Designing a nanobody against an Amycolatopsis MerR family regulator

Target, a MerR family transcriptional regulator from an unclassified Amycolatopsis: MADLGNLDDQDYPAFTTGQAAKMLGVQEAFLRSLDTANLVRPHRSEGGHRRYSRRQLTLVVRLREQLDDGHTLAAAARIIGLQDQLTDTQNQLADAENTITDLRAQLDQR

Starting nanobody: QVQLVETGGGSVQAGDSLTLSCAASERTFRIFIMGWYRQVPGKEREPVAALYLKIDLTNYADSVEGRFTISRDNAKNTMYLRMSSLKPEDTAVYYCAADTLTNPKPPWEYWGQGTQVTVSS

A model of the two together, with the target as the first chain:
């Protein structure tokens, strides 16, 4: 039985391969193939058993959705990487726009 | 989009039992994890219990383990928190939460509005 410690700790390695597979509705072989491909590499317990974190399960779900859309695994991984880069860039742009707005307000008060 | 609605809150005496419900507006097959949090005014929300769907794995905060039971009715898209042996320290607003494991950043995507539980001495 996994120790789920802090429910908000997305990186805690809580789930065995069997639990992850059952939870997500995928085969254990699929999870192992993602590990072999270095796309989702679970933590190892003291006994050498795979343990997946909540963050890693999220990555599996996202990959599976791209595969269900008909993409190859390599393409799925690339799309997810691009989506994350786009999100990061959009966040940086929003922060920069807020800074510009603040600076303009300061200049108008001069 | 998932909407979560808590019901079942109220005022009870120490030692009593109370069951909270959390109804989901969408089919729960897209929801992988559901949980209960509680918040006392002036403090941060704290986790109470989690249910990992399809594997029937549950986890509880130390302060409620043995007294609270989280469960789900698969047919009704409803999660429950059965609280027994209630203590004044359990007084809080209780929130249900759900995660579809699609957002890489936050631990929980969806929250209910909260339901008040008050336990008097």
């Amino acid at each position: 039985m996994a120790d789920l410690g802090n429910l908000d700790d997305q990186d805690y390695p809580a789930f065995t391969t069997g639990q992850a597979a059952k939870m997500l509705g995928v085969q254990e072989a699929f999870l192992r193939s993602l590990d072999t491909a270095n796309l989702v590499r679970p933590h190892r317990s003291e006994g050498g058993h795979r343990r997946y974190s909540r963050r890693q399960l999220t990555l599996v779900v996202r990959l599976r959705e791209q595969l269900d859309d008909g993409h190859t695994l390599a393409a799925a991984a690339r799309i997810i990487g691009l989506q994350d880069q786009l999100t990061d860039t959009q966040n940086q742009l929003a922060d920069a726009e807020n800074t510009i707005t603040d600076l303009r307000a300061q200049l108008d008060q001069r | 989009q998932v909407q979560l609605v808590e019901t079942g809150g109220g005022s009870v005496q120490a030692g009593d039992s109370l069951t909270l419900s959390c109804a989901a507006s969408e089919r729960t097959f897209r929801i992988f994890i559901m949980g209960w949090y509680r918040q006392v005014p002036g403090k941060e929300r704290e986790p109470v219990a989690a249910l990992y769907l399809k594997i029937d794995l549950t986890n509880y905060a130390d302060s409620v383990e043995g007294r609270f039971t989280i469960s789900r009715d698969n047919a009704k898209n409803t999660m429950y928190l059965r609280m027994s042996s209630l203590k004044p320290e359990d007084t809080a607003v209780y929130y249900c939460a759900a995660d579809t494991l699609t957002n890489p950043k936050p631990p929980w995507e969806y929250w209910g509005q909260g339901t008040q539980v008050t336990v008097s001495s």

The site spans target loop residues (M1 to L4, L7, D8, Q10, F15) and helical residues (Q19, K22 to L24, R54, L57, T58, V61, R62), mixing hydrophobic patches with charges. Numbering is sequential along each chain and follows no antibody scheme. Every structure and outcome here is computed, and none is measured. Each design makes replacements in the baseline, the best nanobody so far.

1. What do I33K, K54L and P107G do to binding? They are predicted to impair it. Binder I33 packs against target M23 and R54, whereas lysine forms a salt bridge with target D8. The new leucine meets target F15 and M23, but glycine gives up proline's contacts with target D8 and R54. The pose shifts and binder Y37 loses its hydrogen bond to target D8, so the losses seem to outweigh the gains.

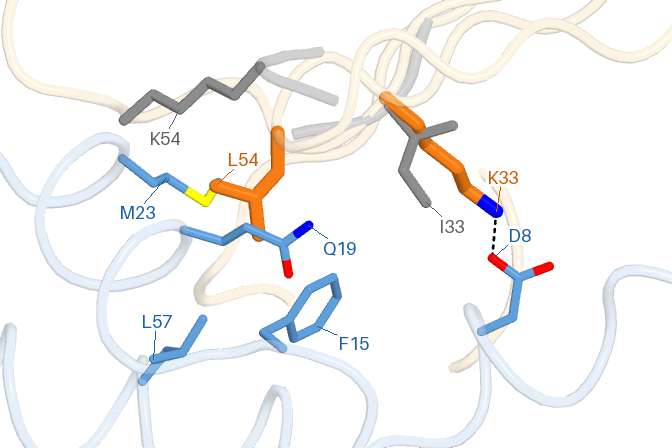
K54L and I33K near target D8, F15 and M23, with the old binder laid onto the new pose, old side chains gray, new ones orange and target residues blue. Each close-up shows one of several predicted models, with close polar atoms joined by dashes; a bond that most other predictions lack is treated as absent in the text.

2. How do I33R and L53Q alter the interaction? They leave it about the same in the prediction, and neither is kept. Arginine trades packing for a hydrogen bond to the backbone of target L7, but lies near target R54, where like charges may cancel the benefit. Glutamine loses only a marginal contact with target M23.

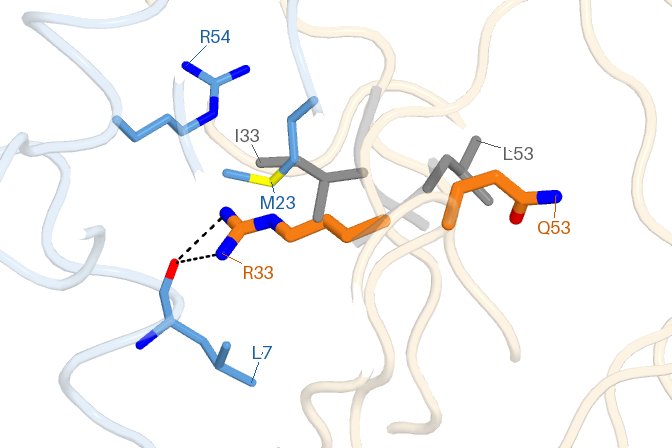
I33R and L53Q with target L7, M23 and R54.

3. Is a design with T102S and P106D at least as good as the baseline? Yes, it is predicted to surpass it, and both replacements are kept. These CDR3 positions only graze the target before and after. Elsewhere, binder K105 gains a salt bridge with target D88, so the benefit may be indirect.

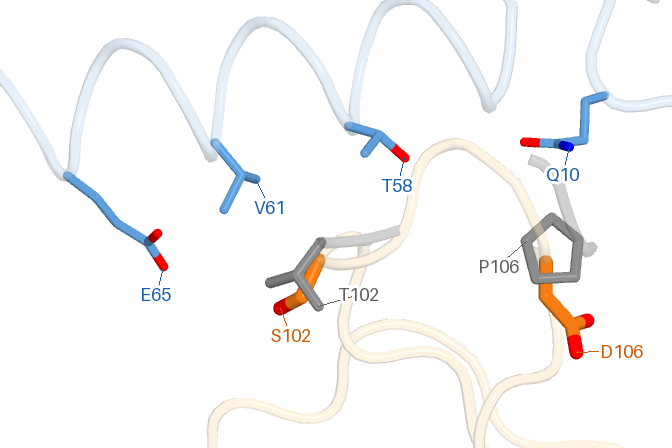
T102S and P106D with target Q10, T58, V61 and E65.

4. Consider N59M and N103L. Do they raise, lower or preserve binding? They lower predicted binding sharply. In CDR2, methionine extends asparagine's contact with target L4 to A2 and D3, while the new leucine only brushes target Q10 and T58. These contacts do not explain the drop.

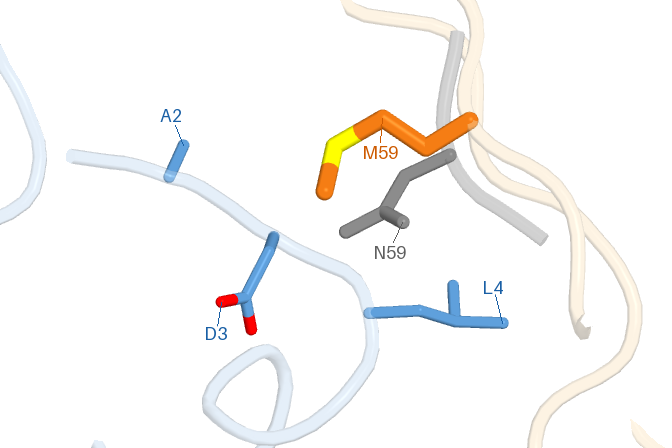
N59M with target A2, D3 and L4.

5. What do F32Y, N103L and E109N do to binding? They are predicted to improve it, and all enter the baseline. In CDR1, tyrosine keeps the ring's packing against target M23, L24 and V61 and adds a hydrogen bond to target R64. Binder position 103 stays peripheral and 109 has no stable contact, making the added hydroxyl a plausible but unisolated cause.

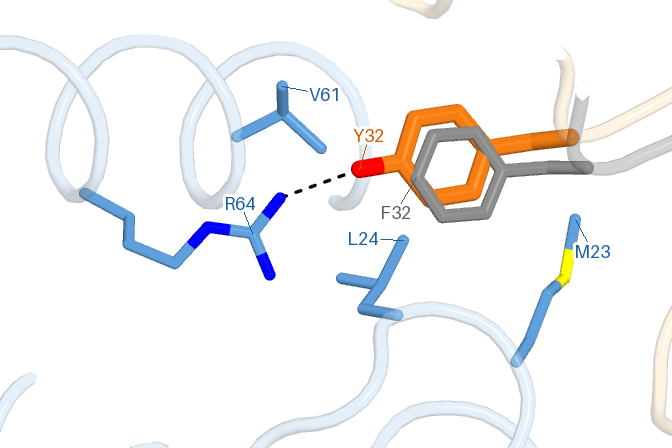
F32Y with target M23, L24, V61 and R64.

6. How do A50I, L101T and P107S alter the interaction? The predicted interaction is greatly diminished, with no reliable pose. In the baseline, binder A50 lies near target L7, binder L101 packs against target T58 and V61, and binder P107 meets target Q10. Crowding at 50 or lost hydrophobic bulk at 101 could be responsible.

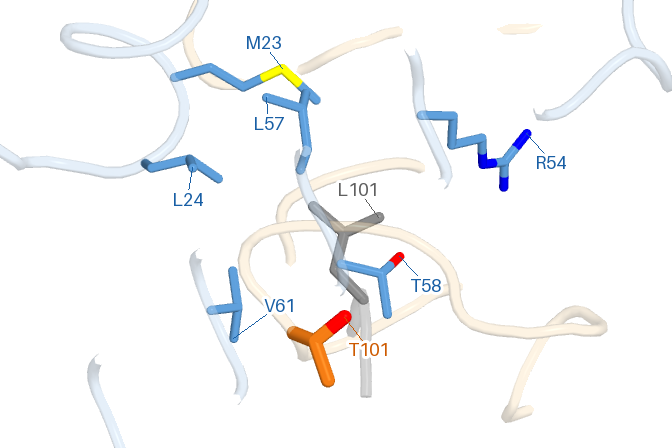
L101T laid onto the earlier pose, with target L57, T58 and V61.

7. Does a design with N59M and P107R at least match the baseline? No, it is predicted to fall far short. Arginine adds hydrogen bonds with target D8, Q10 and R54. Methionine lies against target A2, D3 and L4, but loses asparagine's contact with target L7 and its bond to the backbone of target G5. A second large drop involving N59M casts suspicion on methionine.

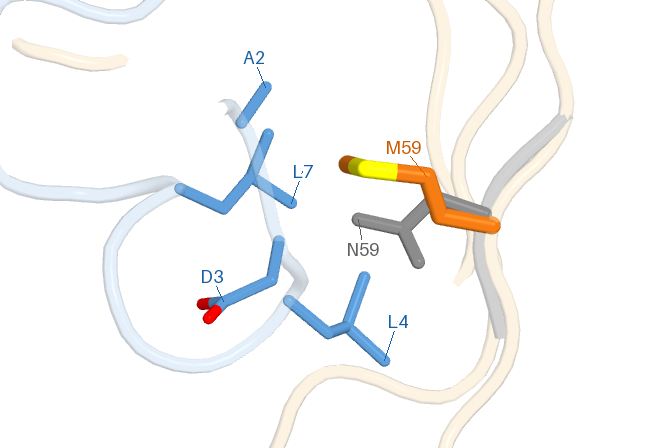
N59M with target A2, D3, L4 and L7, the old binder laid onto the new pose.

8. Consider Y52M, D99Q and P107Q. Does binding rise, fall or hold? Predicted binding falls steeply, and no dependable pose emerges. The design removes an aromatic ring from target L4 and F15, a salt bridge from target R54 and a proline from target Q10. Neutral glutamine cannot supply aspartate's charge, though any of these replacements may contribute.

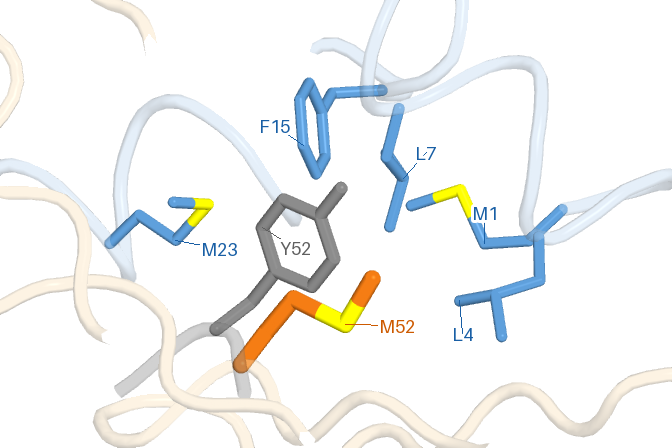
Y52M with target L4, L7, F15 and M23.

9. What is the effect of T58I and D106T on binding? They are expected to impair it. Binder position 58 loses a faint contact with target L4, and 106 gains one with target Q10. Packing around target L4 and L7 rearranges, but no clear cause appears.

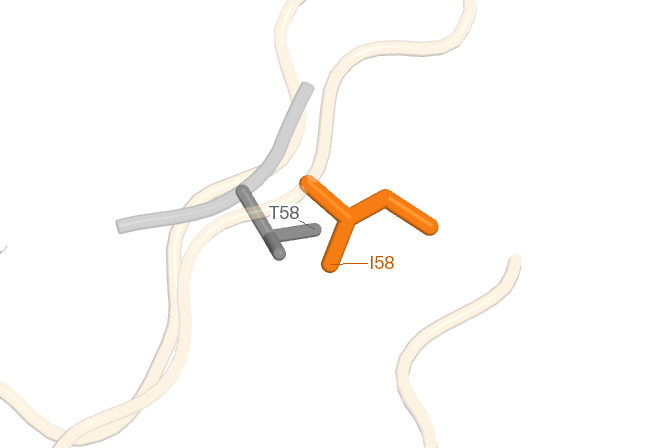
T58I, with no target residue close enough to be drawn.

10. How do L53T and L101V change the interaction? The modelled interaction is much diminished, and the pose becomes uncertain. Binder L53 only skims target M23, whereas binder L101 rests on target T58 and V61. Both this design and design 6 shorten residue 101, suggesting that leucine's reach matters.

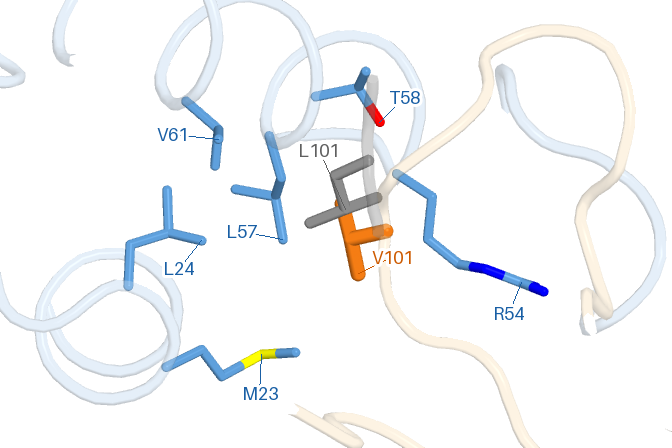
L101V with target R54, L57, T58 and V61.

11. Do N59T, S102H and D106L clear the bar set by the baseline? No, predicted binding falls short. Histidine gains a hydrogen bond to target E65, and leucine grazes target Q10. Threonine packs against target D3 and L4 but lacks asparagine's bond to the target backbone, which may cost more than histidine adds.

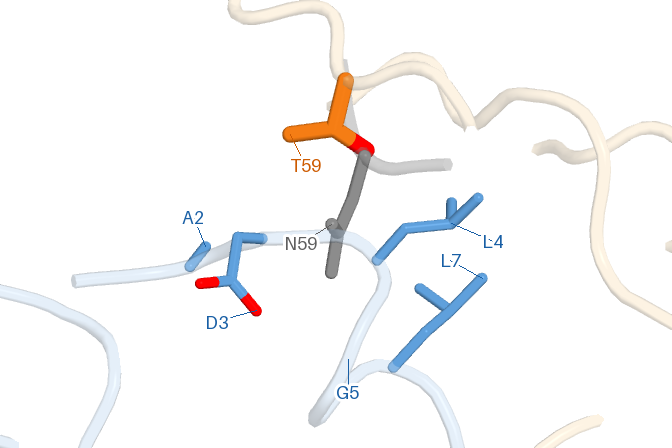
N59T with target D3, L4, G5 and L7.

12. Consider Y32F and P104Q. Do they raise, lower or preserve binding? They greatly lower it in the prediction. Phenylalanine still meets target M23 and L24 but loses target V61 and the bond to target R64. Glutamine gives up proline's backbone hydrogen bond to target R55 and its packing against target R62. Either set of losses could matter.

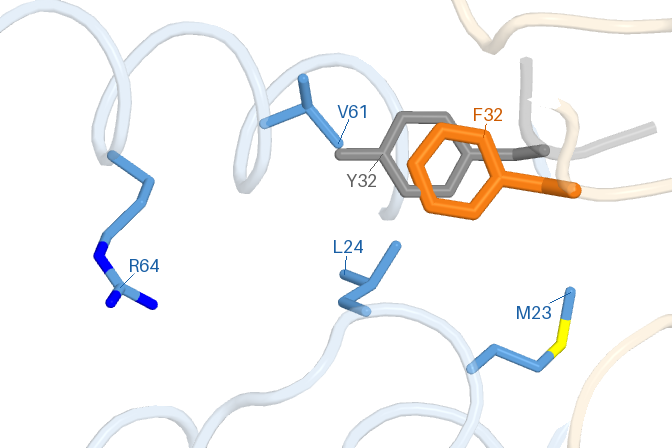
Y32F with target M23, L24, V61 and R64.

13. What do L103T and P107N do to binding? They are predicted to impair it. Binder position 103 stays in light contact with target T58. Asparagine retains proline's packing against target Q10 and adds hydrogen bonds to that residue and the backbone of target D8. The contacts leave the decline unexplained.

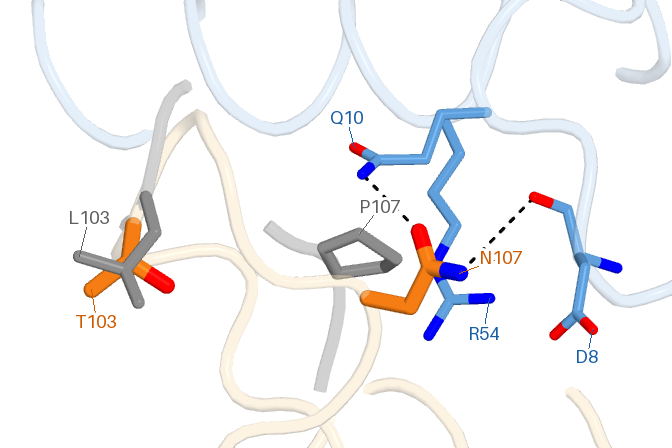
P107N and L103T with target D8, Q10 and R54.

14. How do Y52F and I55L alter the interaction? The computed interaction is diminished. Leucine keeps isoleucine's partners, target F15, Q19, K22 and M23. Phenylalanine holds target F15 but exchanges L4 for M23, and binder N59 loses its bond to target G5. A looser grip on the target's N-terminal loop may be the cause.

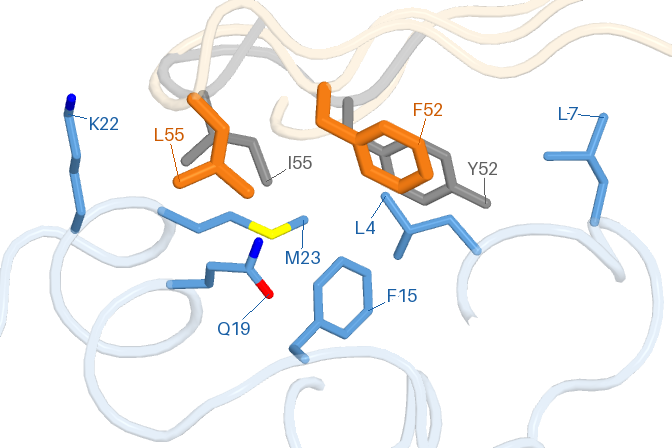
I55L and Y52F with target L4, F15, Q19, K22 and M23.

15. Is a design with Y52L and L57S at least as good as the baseline? No, it is expected to fall short. Leucine at 52 also trades target L4 for M23, and the small, polar serine loses position 57's packing against target L4. Binder N59 again loses its bond to target G5, pointing to the same loop.

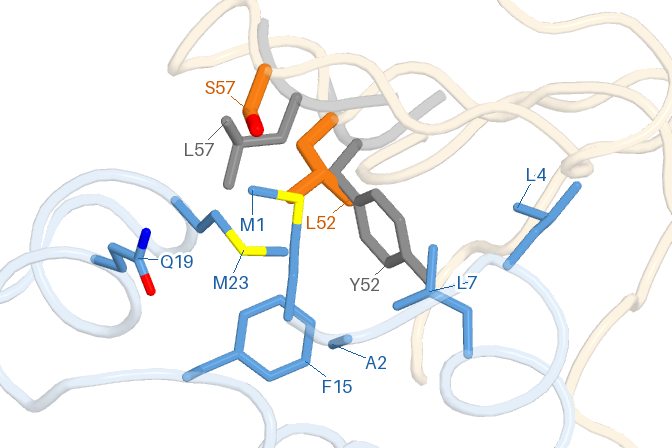
Y52L and L57S with target M1, L4, F15 and M23.

16. Consider A50T and W108Q. Does binding rise, fall or hold? Predicted binding falls sharply, leaving no trustworthy pose. Binder W108 lies against target R54 in the baseline, and glutamine lacks the broad aromatic face that suits arginine. Threonine might also crowd target L7, so the cause remains open.

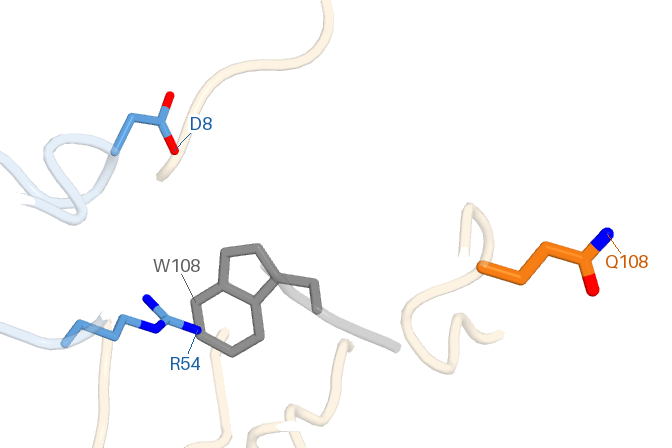
W108Q laid onto the earlier pose, with target D8 and R54.

17. What do P104T and P107R do to binding? They are predicted to improve it, and both are kept. Threonine exchanges proline's contacts with target R55 and R62 for a backbone hydrogen bond to target Q10. Where binder P107 meets only target Q10, arginine packs against target D8, Q10 and R54 and makes hydrogen bonds involving backbone atoms with target L7 and R54. The pose shifts, and the broader contact may outweigh repulsion from target R54. P107R also appears in design 7, so its accompanying replacement seems to matter.

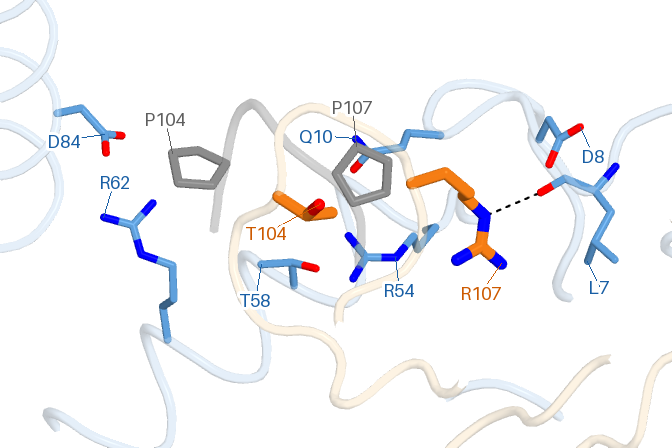
P107R and P104T with target L7, D8, Q10 and R54.

Design 17 is the best overall, with a confidently modelled interface and far better predicted binding than the starting nanobody. It carries F32Y, T102S, N103L, P104T, P106D, P107R and E109N.

Final nanobody: QVQLVETGGGSVQAGDSLTLSCAASERTFRIYIMGWYRQVPGKEREPVAALYLKIDLTNYADSVEGRFTISRDNAKNTMYLRMSSLKPEDTAVYYCAADTLSLTKDRWNYWGQGTQVTVSS

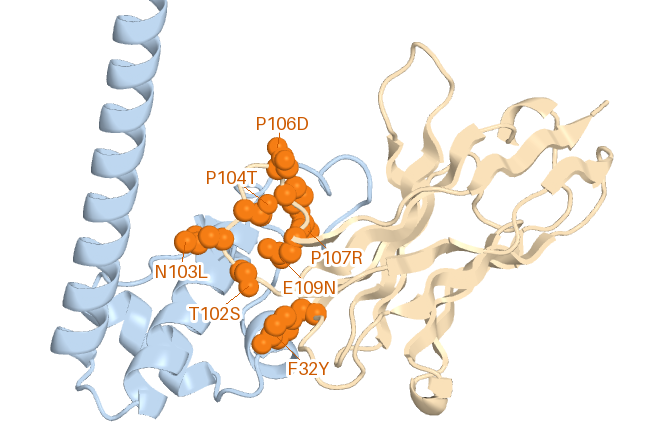
The whole final complex, with the target pale blue, the binder pale orange and side chains that differ from the start as orange spheres.

The predictions favor hydrophobic cover for the target's helices: binder Y32 on target M23 and L24, binder I55 on target Q19, K22 and M23, and a full-length leucine at 101 on target L57 and V61. For the target's loops, they favor tyrosine at 52 against target F15, asparagine at 59 bonding to the N-terminal backbone, and binder Y37 bonding to target D8. Around target R54 and L7, they favor an acidic residue at 99, a large aromatic at 108, and arginine at 107 together with threonine at 104.

They disfavor designs that shorten binder L101, enlarge A50, or replace Y52, N59, D99 or W108, although every replacement comes with others and individual blame is an inference. Extra hydrogen bonds alone do not ensure better predicted binding.